User: The target is NADH dehydrogenase [ubiquinone] 1 alpha subcomplex assembly factor 3 from Comamonadaceae: MLSLGKTYNLTTELAIFKKHQRMKLHPDASNAYAIQSYSDEGVVVNGISQICPLLLCSVQGPQKWSADSFENLSQASFDELLPFGPELVLFGSGKRIRFPSPKLIQGLIHKRIGVETMDNGAACRTFNVLAGEGRHVVLALIPHQD

The starting design is a 64-residue minibinder: MSEYEKIKRAFIKIYKEKGEDDAINFRAEIRFEQMIPYIETEEEREELAEYIEFQMKILIRIIR

Structure prediction before any mutation:
């Protein structure tokens, strides 16, 4: 028997269950695009969910990225980051560290833009630290497929 | 704790105990070992070594 005060909300129960799988972050006050939380599906920035694959620029905010898997990465995928001109790219390779071939990041190398590879969770935490310090960085996340 | 963060924690410990140069050398060696499987030519290996030296300065900024 259901009433307003006693109705079980399946969506609420799923949200509670998923809460154990979502990592909360404590953004610095000076970071306009701080990541508030992250999960296997993406990140929350300024109250808005951004689904992987994604770019998050510390200066320009969330941006479109075409790279939908590690296996589909190409030089063109990383060359999409060149117009932002960041000092560092934080590449989240998903659940575990997987390094892109040096051939794929040649455009970034030639422009002396660093590429730091890590799992997506570490990438999100590092983004908040560096962006909170006022650095021009781009977070690049592929889906958390594996 | 992620694999990246385990390596970062070791880097910080060496930095505090032995100084910046030793920490950089430790991290550079590990990074080189991590990327060797993706390298096929001597030219690529030399470019990677130069790039890793550049990247280590960025890693210093991550220690906070």
């Amino acid at each position: 028997m259901l009433s307003l005060g006693k109705t079980y909300n399946l969506t609420t129960e799923l949200a509670i269950f998923k809460k154990h799988q979502r990592m909360k972050l404590h953004p610095d006050a000076s970071n306009a695009y701080a990541i508030q939380s992250y999960s296997d599906e993406g990140v929350v920035v300024n109250g808005i969910s951004q689904i992987c694959p994604l770019l998050l620029c510390s200066v320009q905010g969330p941006q479109k990225w075409s790279a939908d898997s590690f296996e589909n990465l190409s030089q063109a995928s990383f060359d999409e980051l060149l117009p932002f001109g960041p000092e560092l790219v934080l590449f989240g390779s998903g659940k575990r560290i997987r390094f892109p071939s040096p051939k794929l990041i040649q455009g970034l190398i030639h422009k002396r833009i660093g590429v730091e590879t890590m799992d997506n969770g570490a990438a999100c935490r590092t983004f908040n630290v560096l962006a909170g310090e006022g650095r021009h960085v781009v977070l690049a996340l592929i889906p958390h497929q594996d | 704790m992620s694999e990246y963060e385990k390596i970062k924690r070791a880097f910080i410990k060496i930095y505090k105990e032995k100084g910046e140069d030793d920490a950089i050398n430790f991290r550079a060696e590990i990074r080189f070992e991590q990327m060797i499987p993706y390298i096929e030519t001597e030219e690529e290996r030399e470019e990677l070594a130069e790039y890793i030296e550049f990247q280590m300065k960025i890693l210093i900024r991550i220690i906070r």

Where does it sit?

Model: Its three helices cover a site around the target strand bearing Val115 and Glu116. Binder helix 1 lies against target Ile97, Met118 and Ala122, helix 2 covers target Phe99, and helix 3 runs from target Lys103 past Ile109 to Leu130. All structures here are computed, and each outcome is a predicted change in binding rather than a measurement.

User: What happens on mutating binder glutamate 3 to aspartate?

Model: Glu3, in helix 1, rests against target Ile97. The mutation is predicted to be deleterious, so the starting design remains the baseline. Asp3 keeps that contact and the charge, but the binder shifts, making new contacts with target Pro100 and Leu88. These changes do not explain the loss.

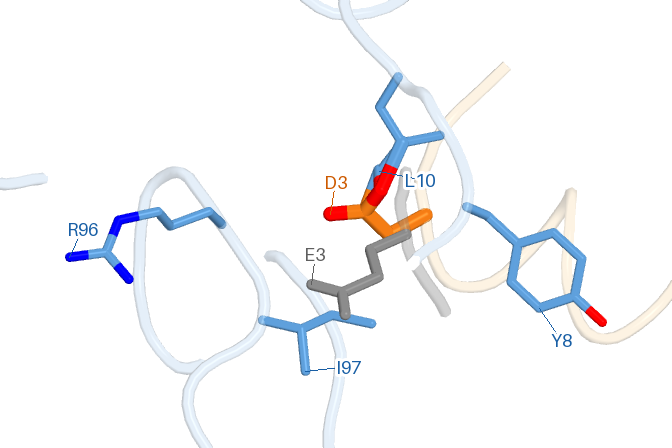
Glutamate 3 to aspartate near target Arg96 and Ile97, with the old side chain gray, the new one orange and target residues blue. The close-ups each come from a single predicted structure, whose polar contacts are dashed; the text follows the consensus of the predictions, so the two can differ.

User: And binder isoleucine 62 to threonine?

Model: Ile62, late in helix 3, leans on target Leu130. This variant is predicted to bind more weakly and is set aside. Its placement is too uncertain to describe new contacts, though a smaller, polar side chain may suit that hydrophobic spot poorly.

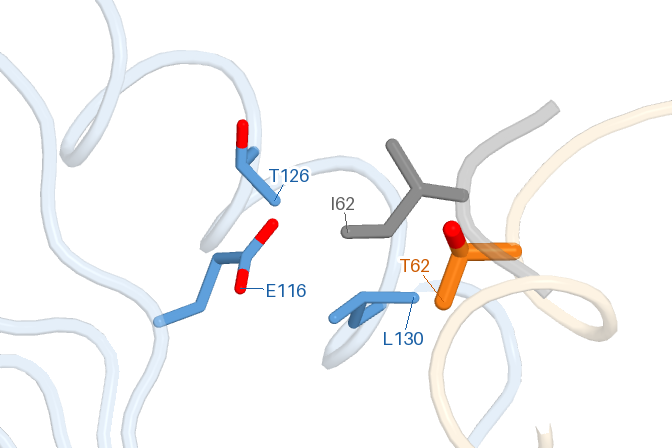
Isoleucine 62 to threonine, overlaid on the earlier pose, with target Thr126 and Leu130.

User: What about binder lysine 8 to methionine?

Model: Lys8, in helix 1, has no lasting contact with the target. The predicted gain is large, and this variant becomes the baseline. Met8 only grazes target Glu116, but the binder resettles. Its Arg31 gains a hydrogen bond to the target's Thr117 backbone, and its Glu40 takes over the salt bridge to target Lys103 from its Glu44. The benefit may come from this repositioning more than from methionine's own contact.

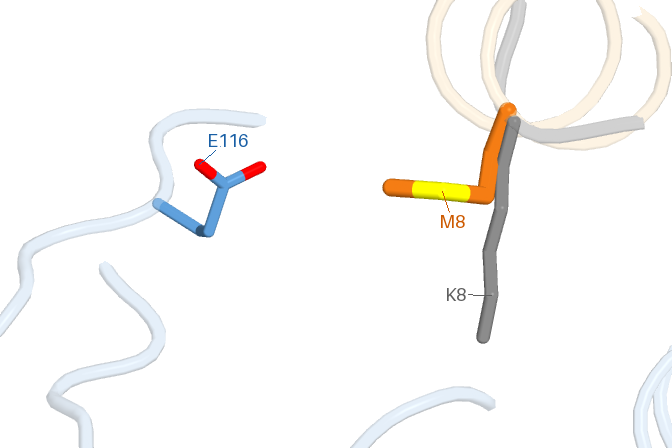
Lysine 8 to methionine, with target Glu116.

User: How does binder arginine 31 to lysine fare?

Model: Arg31, in helix 2, lies on target Phe99, pairs with Glu116 and bonds to the Thr117 backbone. Lysine is predicted to diminish binding sharply, so arginine stays. In a shifted pose, Lys31 keeps the salt bridge and bonds to the target's Val115 backbone, but leaves Phe99 and Thr117. Charge alone seems insufficient: arginine's flat guanidinium group can pack while donating hydrogen bonds in several directions.

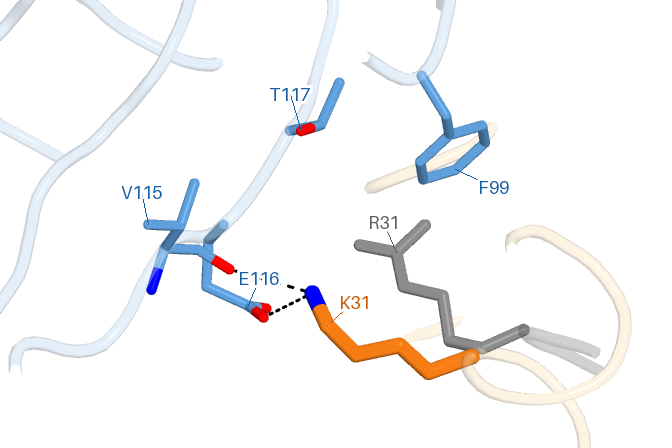
Arginine 31 to lysine, with target Phe99, Val115, Glu116 and Thr117.

User: Suppose the binder combines arginine 31 to tyrosine, proline 37 to serine and isoleucine 63 to leucine?

Model: Arg31 has the contacts just described, while Pro37 in helix 2 and Ile63 in helix 3 have no regular target partner. Together the mutations are predicted to be very harmful, and none is kept. The pose moves, with Tyr31 touching target Phe99 but neither Glu116 nor Thr117. Ser37 stays free, and Leu63 meets target Thr12. Losing arginine's polar contacts is a plausible cause, though the mutations cannot be separated.

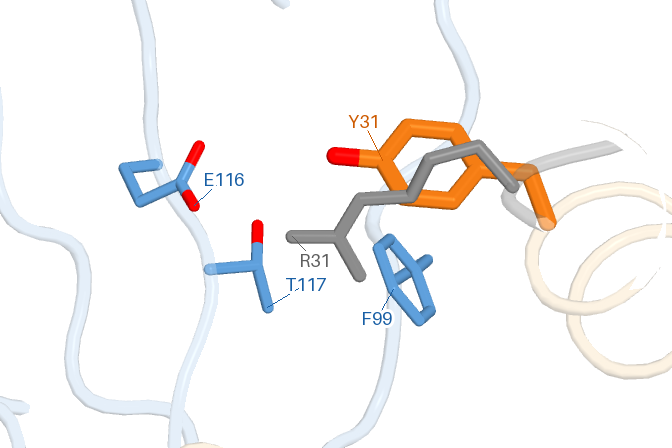
Arginine 31 to tyrosine, with target Phe99, Glu116 and Thr117.

User: What does binder arginine 27 to tyrosine do?

Model: Arg27, in helix 2, also forms a salt bridge with target Glu116. The result is a predicted loss, leaving the baseline unchanged. Tyr27 hydrogen-bonds to that glutamate as the binder shifts. A neutral hydroxyl probably complements the carboxylate less well than a positive charge does.

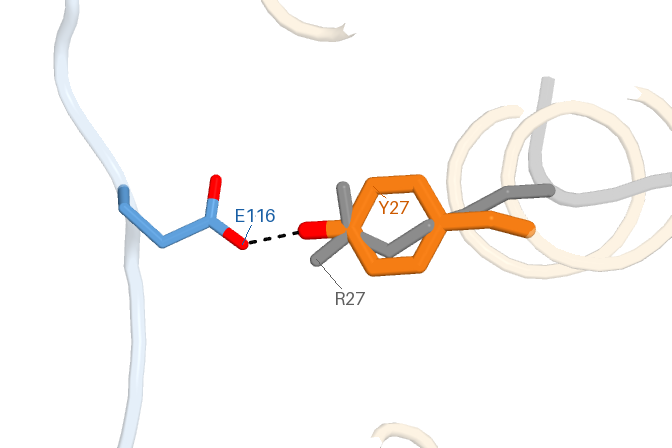
Arginine 27 to tyrosine, with target Glu116.

User: And binder threonine 41 to serine?

Model: Thr41 sits in the loop between helices 2 and 3, without a stable target contact. The mutation is predicted to be neutral and is not carried forward. Ser41 is equally unengaged, so the missing methyl group appears to matter little.

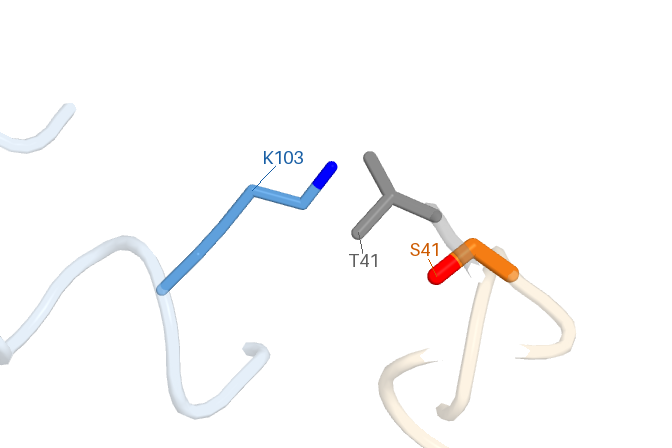
Threonine 41 to serine, with target Lys103.

User: What about binder glutamate 3 to phenylalanine?

Model: In the current baseline, Glu3 no longer touches the target consistently. Phenylalanine is predicted to be strongly deleterious and is dropped. Phe3 finds no partner either, and the binder moves, losing hydrogen bonds to target Asp119 and Thr117 while gaining a bond to Val115. Since aspartate also fares poorly, glutamate may help position helix 1 indirectly.

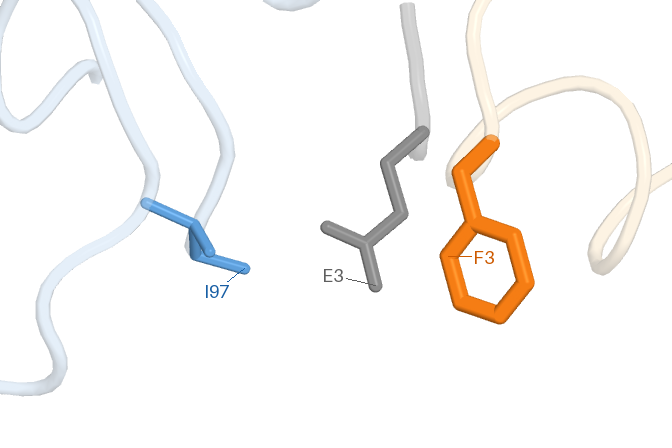
Glutamate 3 to phenylalanine, with target Ile97.

User: What if the binder takes tyrosine 38 to leucine, phenylalanine 54 to leucine and glutamine 55 to valine?

Model: Tyr38, in helix 2, contacts target Phe70, Arg98 and Phe99. In helix 3, Phe54 meets target Ile109 and Arg112, while Gln55 touches target Gly114 and bonds to the Val115 backbone. The combination is predicted to boost binding and becomes the baseline. Leu38 lies against target Phe99 and Pro102, Leu54 against target Arg112, and Val55 against target Glu116. Binder Tyr51 regains its bond to the target's Val115 backbone, although binder Arg31 loses its bond to target Thr117. Compact hydrophobic side chains may fit this surface better, but no single mutation can be credited.

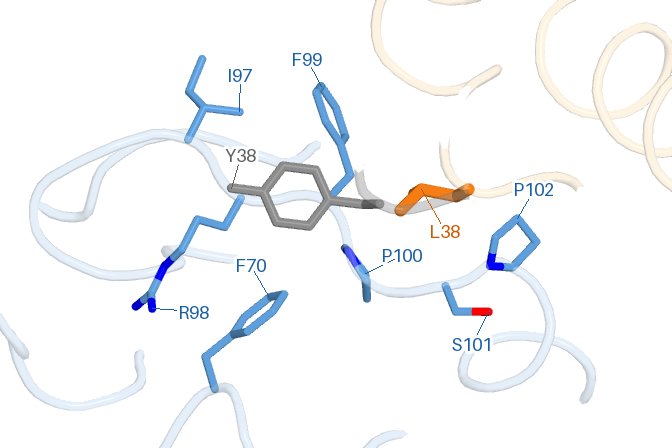
Tyrosine 38 to leucine, with target Phe70, Arg98, Phe99 and Pro102.

User: How about binder methionine 8 to lysine, arginine 9 to threonine and isoleucine 12 to threonine?

Model: These helix 1 residues just brush target Glu116, His20 and Gln21, respectively. The variant is predicted to bind far more weakly, so the baseline holds. None of the replacements keeps a target contact, and binder Val55 leaves target Glu116. Undoing the helpful methionine probably contributes, and threonines, which favor helices less, may add to the cost.

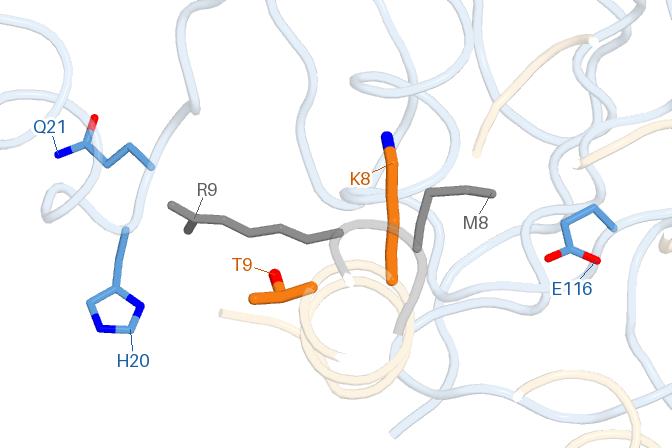
Arginine 9 to threonine and methionine 8 to lysine, with target His20, Gln21 and Glu116.

User: What does binder arginine 27 to tyrosine do on this baseline?

Model: Arg27 still pairs with target Glu116. Here the predicted loss is large, and arginine is retained. Tyr27 again offers a hydrogen bond in place of the salt bridge, and the shifted binder loses the pairing of its Glu44 with target Lys103. Both results suggest that positive charge matters here.

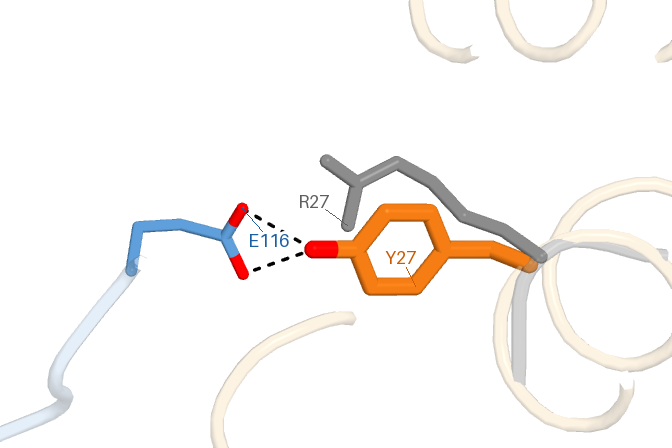
Arginine 27 to tyrosine on the updated baseline, with target Glu116.

User: And binder arginine 64 to tyrosine?

Model: Arg64 ends the chain and makes no persistent target contact. The mutation is predicted to be very harmful and is discarded. Tyr64 does not engage the target either, so the contacts offer no explanation.

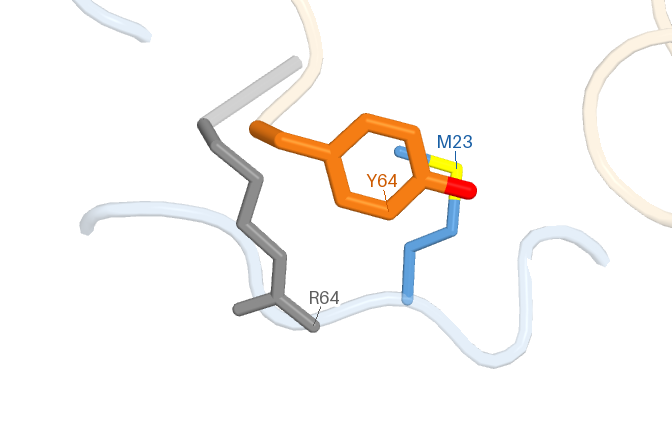
Arginine 64 to tyrosine, with target Met23.

User: What happens with binder leucine 48 to glutamine?

Model: Leu48, in helix 3, only skims target Pro102. Glutamine is predicted to be beneficial and joins the baseline. Gln48 settles against that proline, although binder Leu38 leaves it. Binder Glu40 regains its salt bridge with target Lys103, and binder Glu47 bonds to target Gln106 and touches Ile109. Glutamine may suit this partly polar edge, packing with its carbon chain while its amide tolerates water.

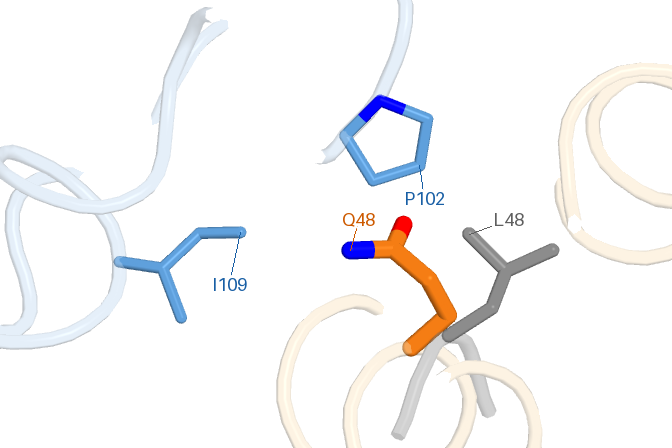
Leucine 48 to glutamine, with target Pro102 and Ile109.

User: How does binder tyrosine 51 to glutamine fare?

Model: Tyr51, in helix 3, nestles among target Ile105, Ile109, Ile113 and Gly114, and hydrogen-bonds to the backbone of Ile113 and Val115. The mutation is predicted to diminish binding greatly, so tyrosine stays. Gln51 preserves those bonds but loses the packing against Ile105 and Ile113, and the shifted binder's Ile62 leaves target Arg135. Hydrogen bonds apparently cannot make up for the ring that fills this hydrophobic patch.

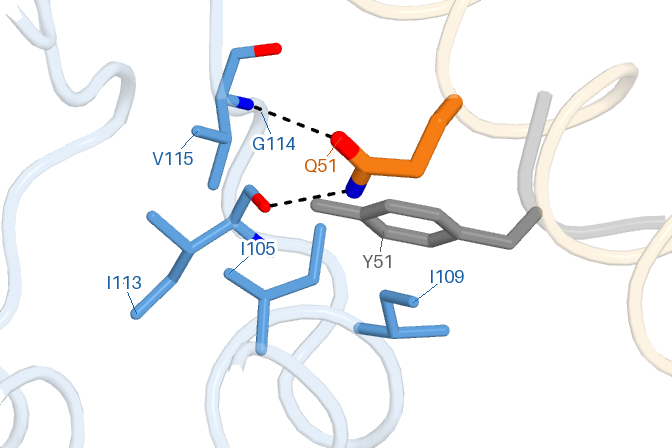
Tyrosine 51 to glutamine, with target Ile105, Ile109, Ile113, Gly114 and Val115.

User: What about binder glutamine 34 to phenylalanine?

Model: Gln34, in helix 2, rests on target Phe99. A large loss is predicted, and the baseline stands. Phe34 still meets Phe99, but binder Leu38 no longer does, and binder Arg61 loses its salt bridge to target Glu87. The rigid ring may crowd a spot that neighboring side chains already cover.

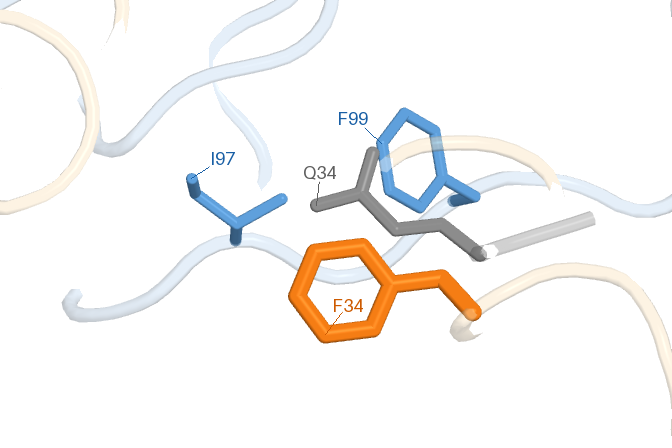
Glutamine 34 to phenylalanine, with target Ile97 and Phe99.

User: And binder glutamine 34 to tryptophan?

Model: The starting point is again Gln34 against target Phe99. This variant is predicted to bind much more weakly and is not adopted. Trp34 reaches target Ile97 as well as Phe99, but the pose shifts. Both aromatic replacements suggest that bulk here disturbs the wider fit, even when it adds local contact.

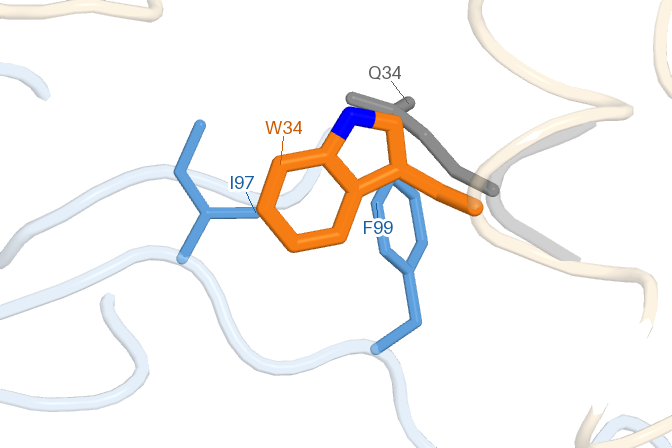
Glutamine 34 to tryptophan, with target Ile97 and Phe99.

User: Which design is best overall?

Model: It carries lysine 8 to methionine, tyrosine 38 to leucine, leucine 48 to glutamine, phenylalanine 54 to leucine and glutamine 55 to valine. It is predicted to bind far more tightly than the start, with a confidently modelled interface.

Its sequence is: MSEYEKIMRAFIKIYKEKGEDDAINFRAEIRFEQMIPLIETEEEREEQAEYIELVMKILIRIIR

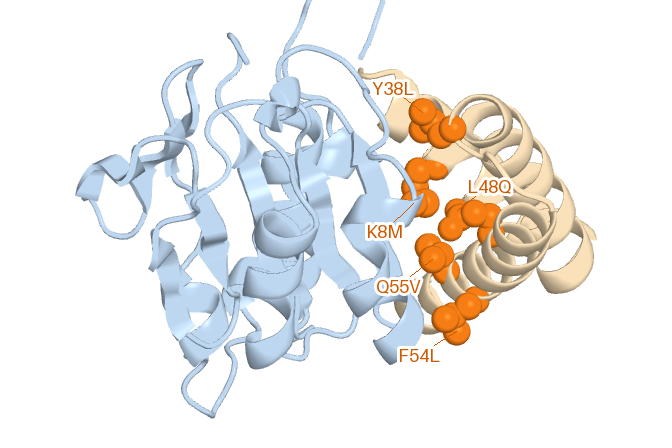
The final complex, with the target pale blue, the binder pale orange and side chains that differ from the start as orange spheres.

User: What does this target want from a binder?

Model: The predictions favor positive charge around target Glu116, supplied by binder Arg27 and Arg31, with the latter also lying on target Phe99. They favor tyrosine at binder position 51, combining ring packing among the target's isoleucines with hydrogen bonds to its backbone. Elsewhere on the binder they prefer methionine at 8, glutamine at 34 and 48, hydrophobic isoleucine at 62, and Leu38, Leu54 and Val55 as a set. Modelled salt bridges to target Lys103, Arg125 and Glu87 border the interface, though no variant tests them directly.

The predictions disfavor aromatic bulk at binder position 34, tyrosine at 27, glutamine at 51 and even conservative lysine at 31. They also favor keeping binder Glu3 and Arg64, so a residue without a lasting target contact is not necessarily free to change.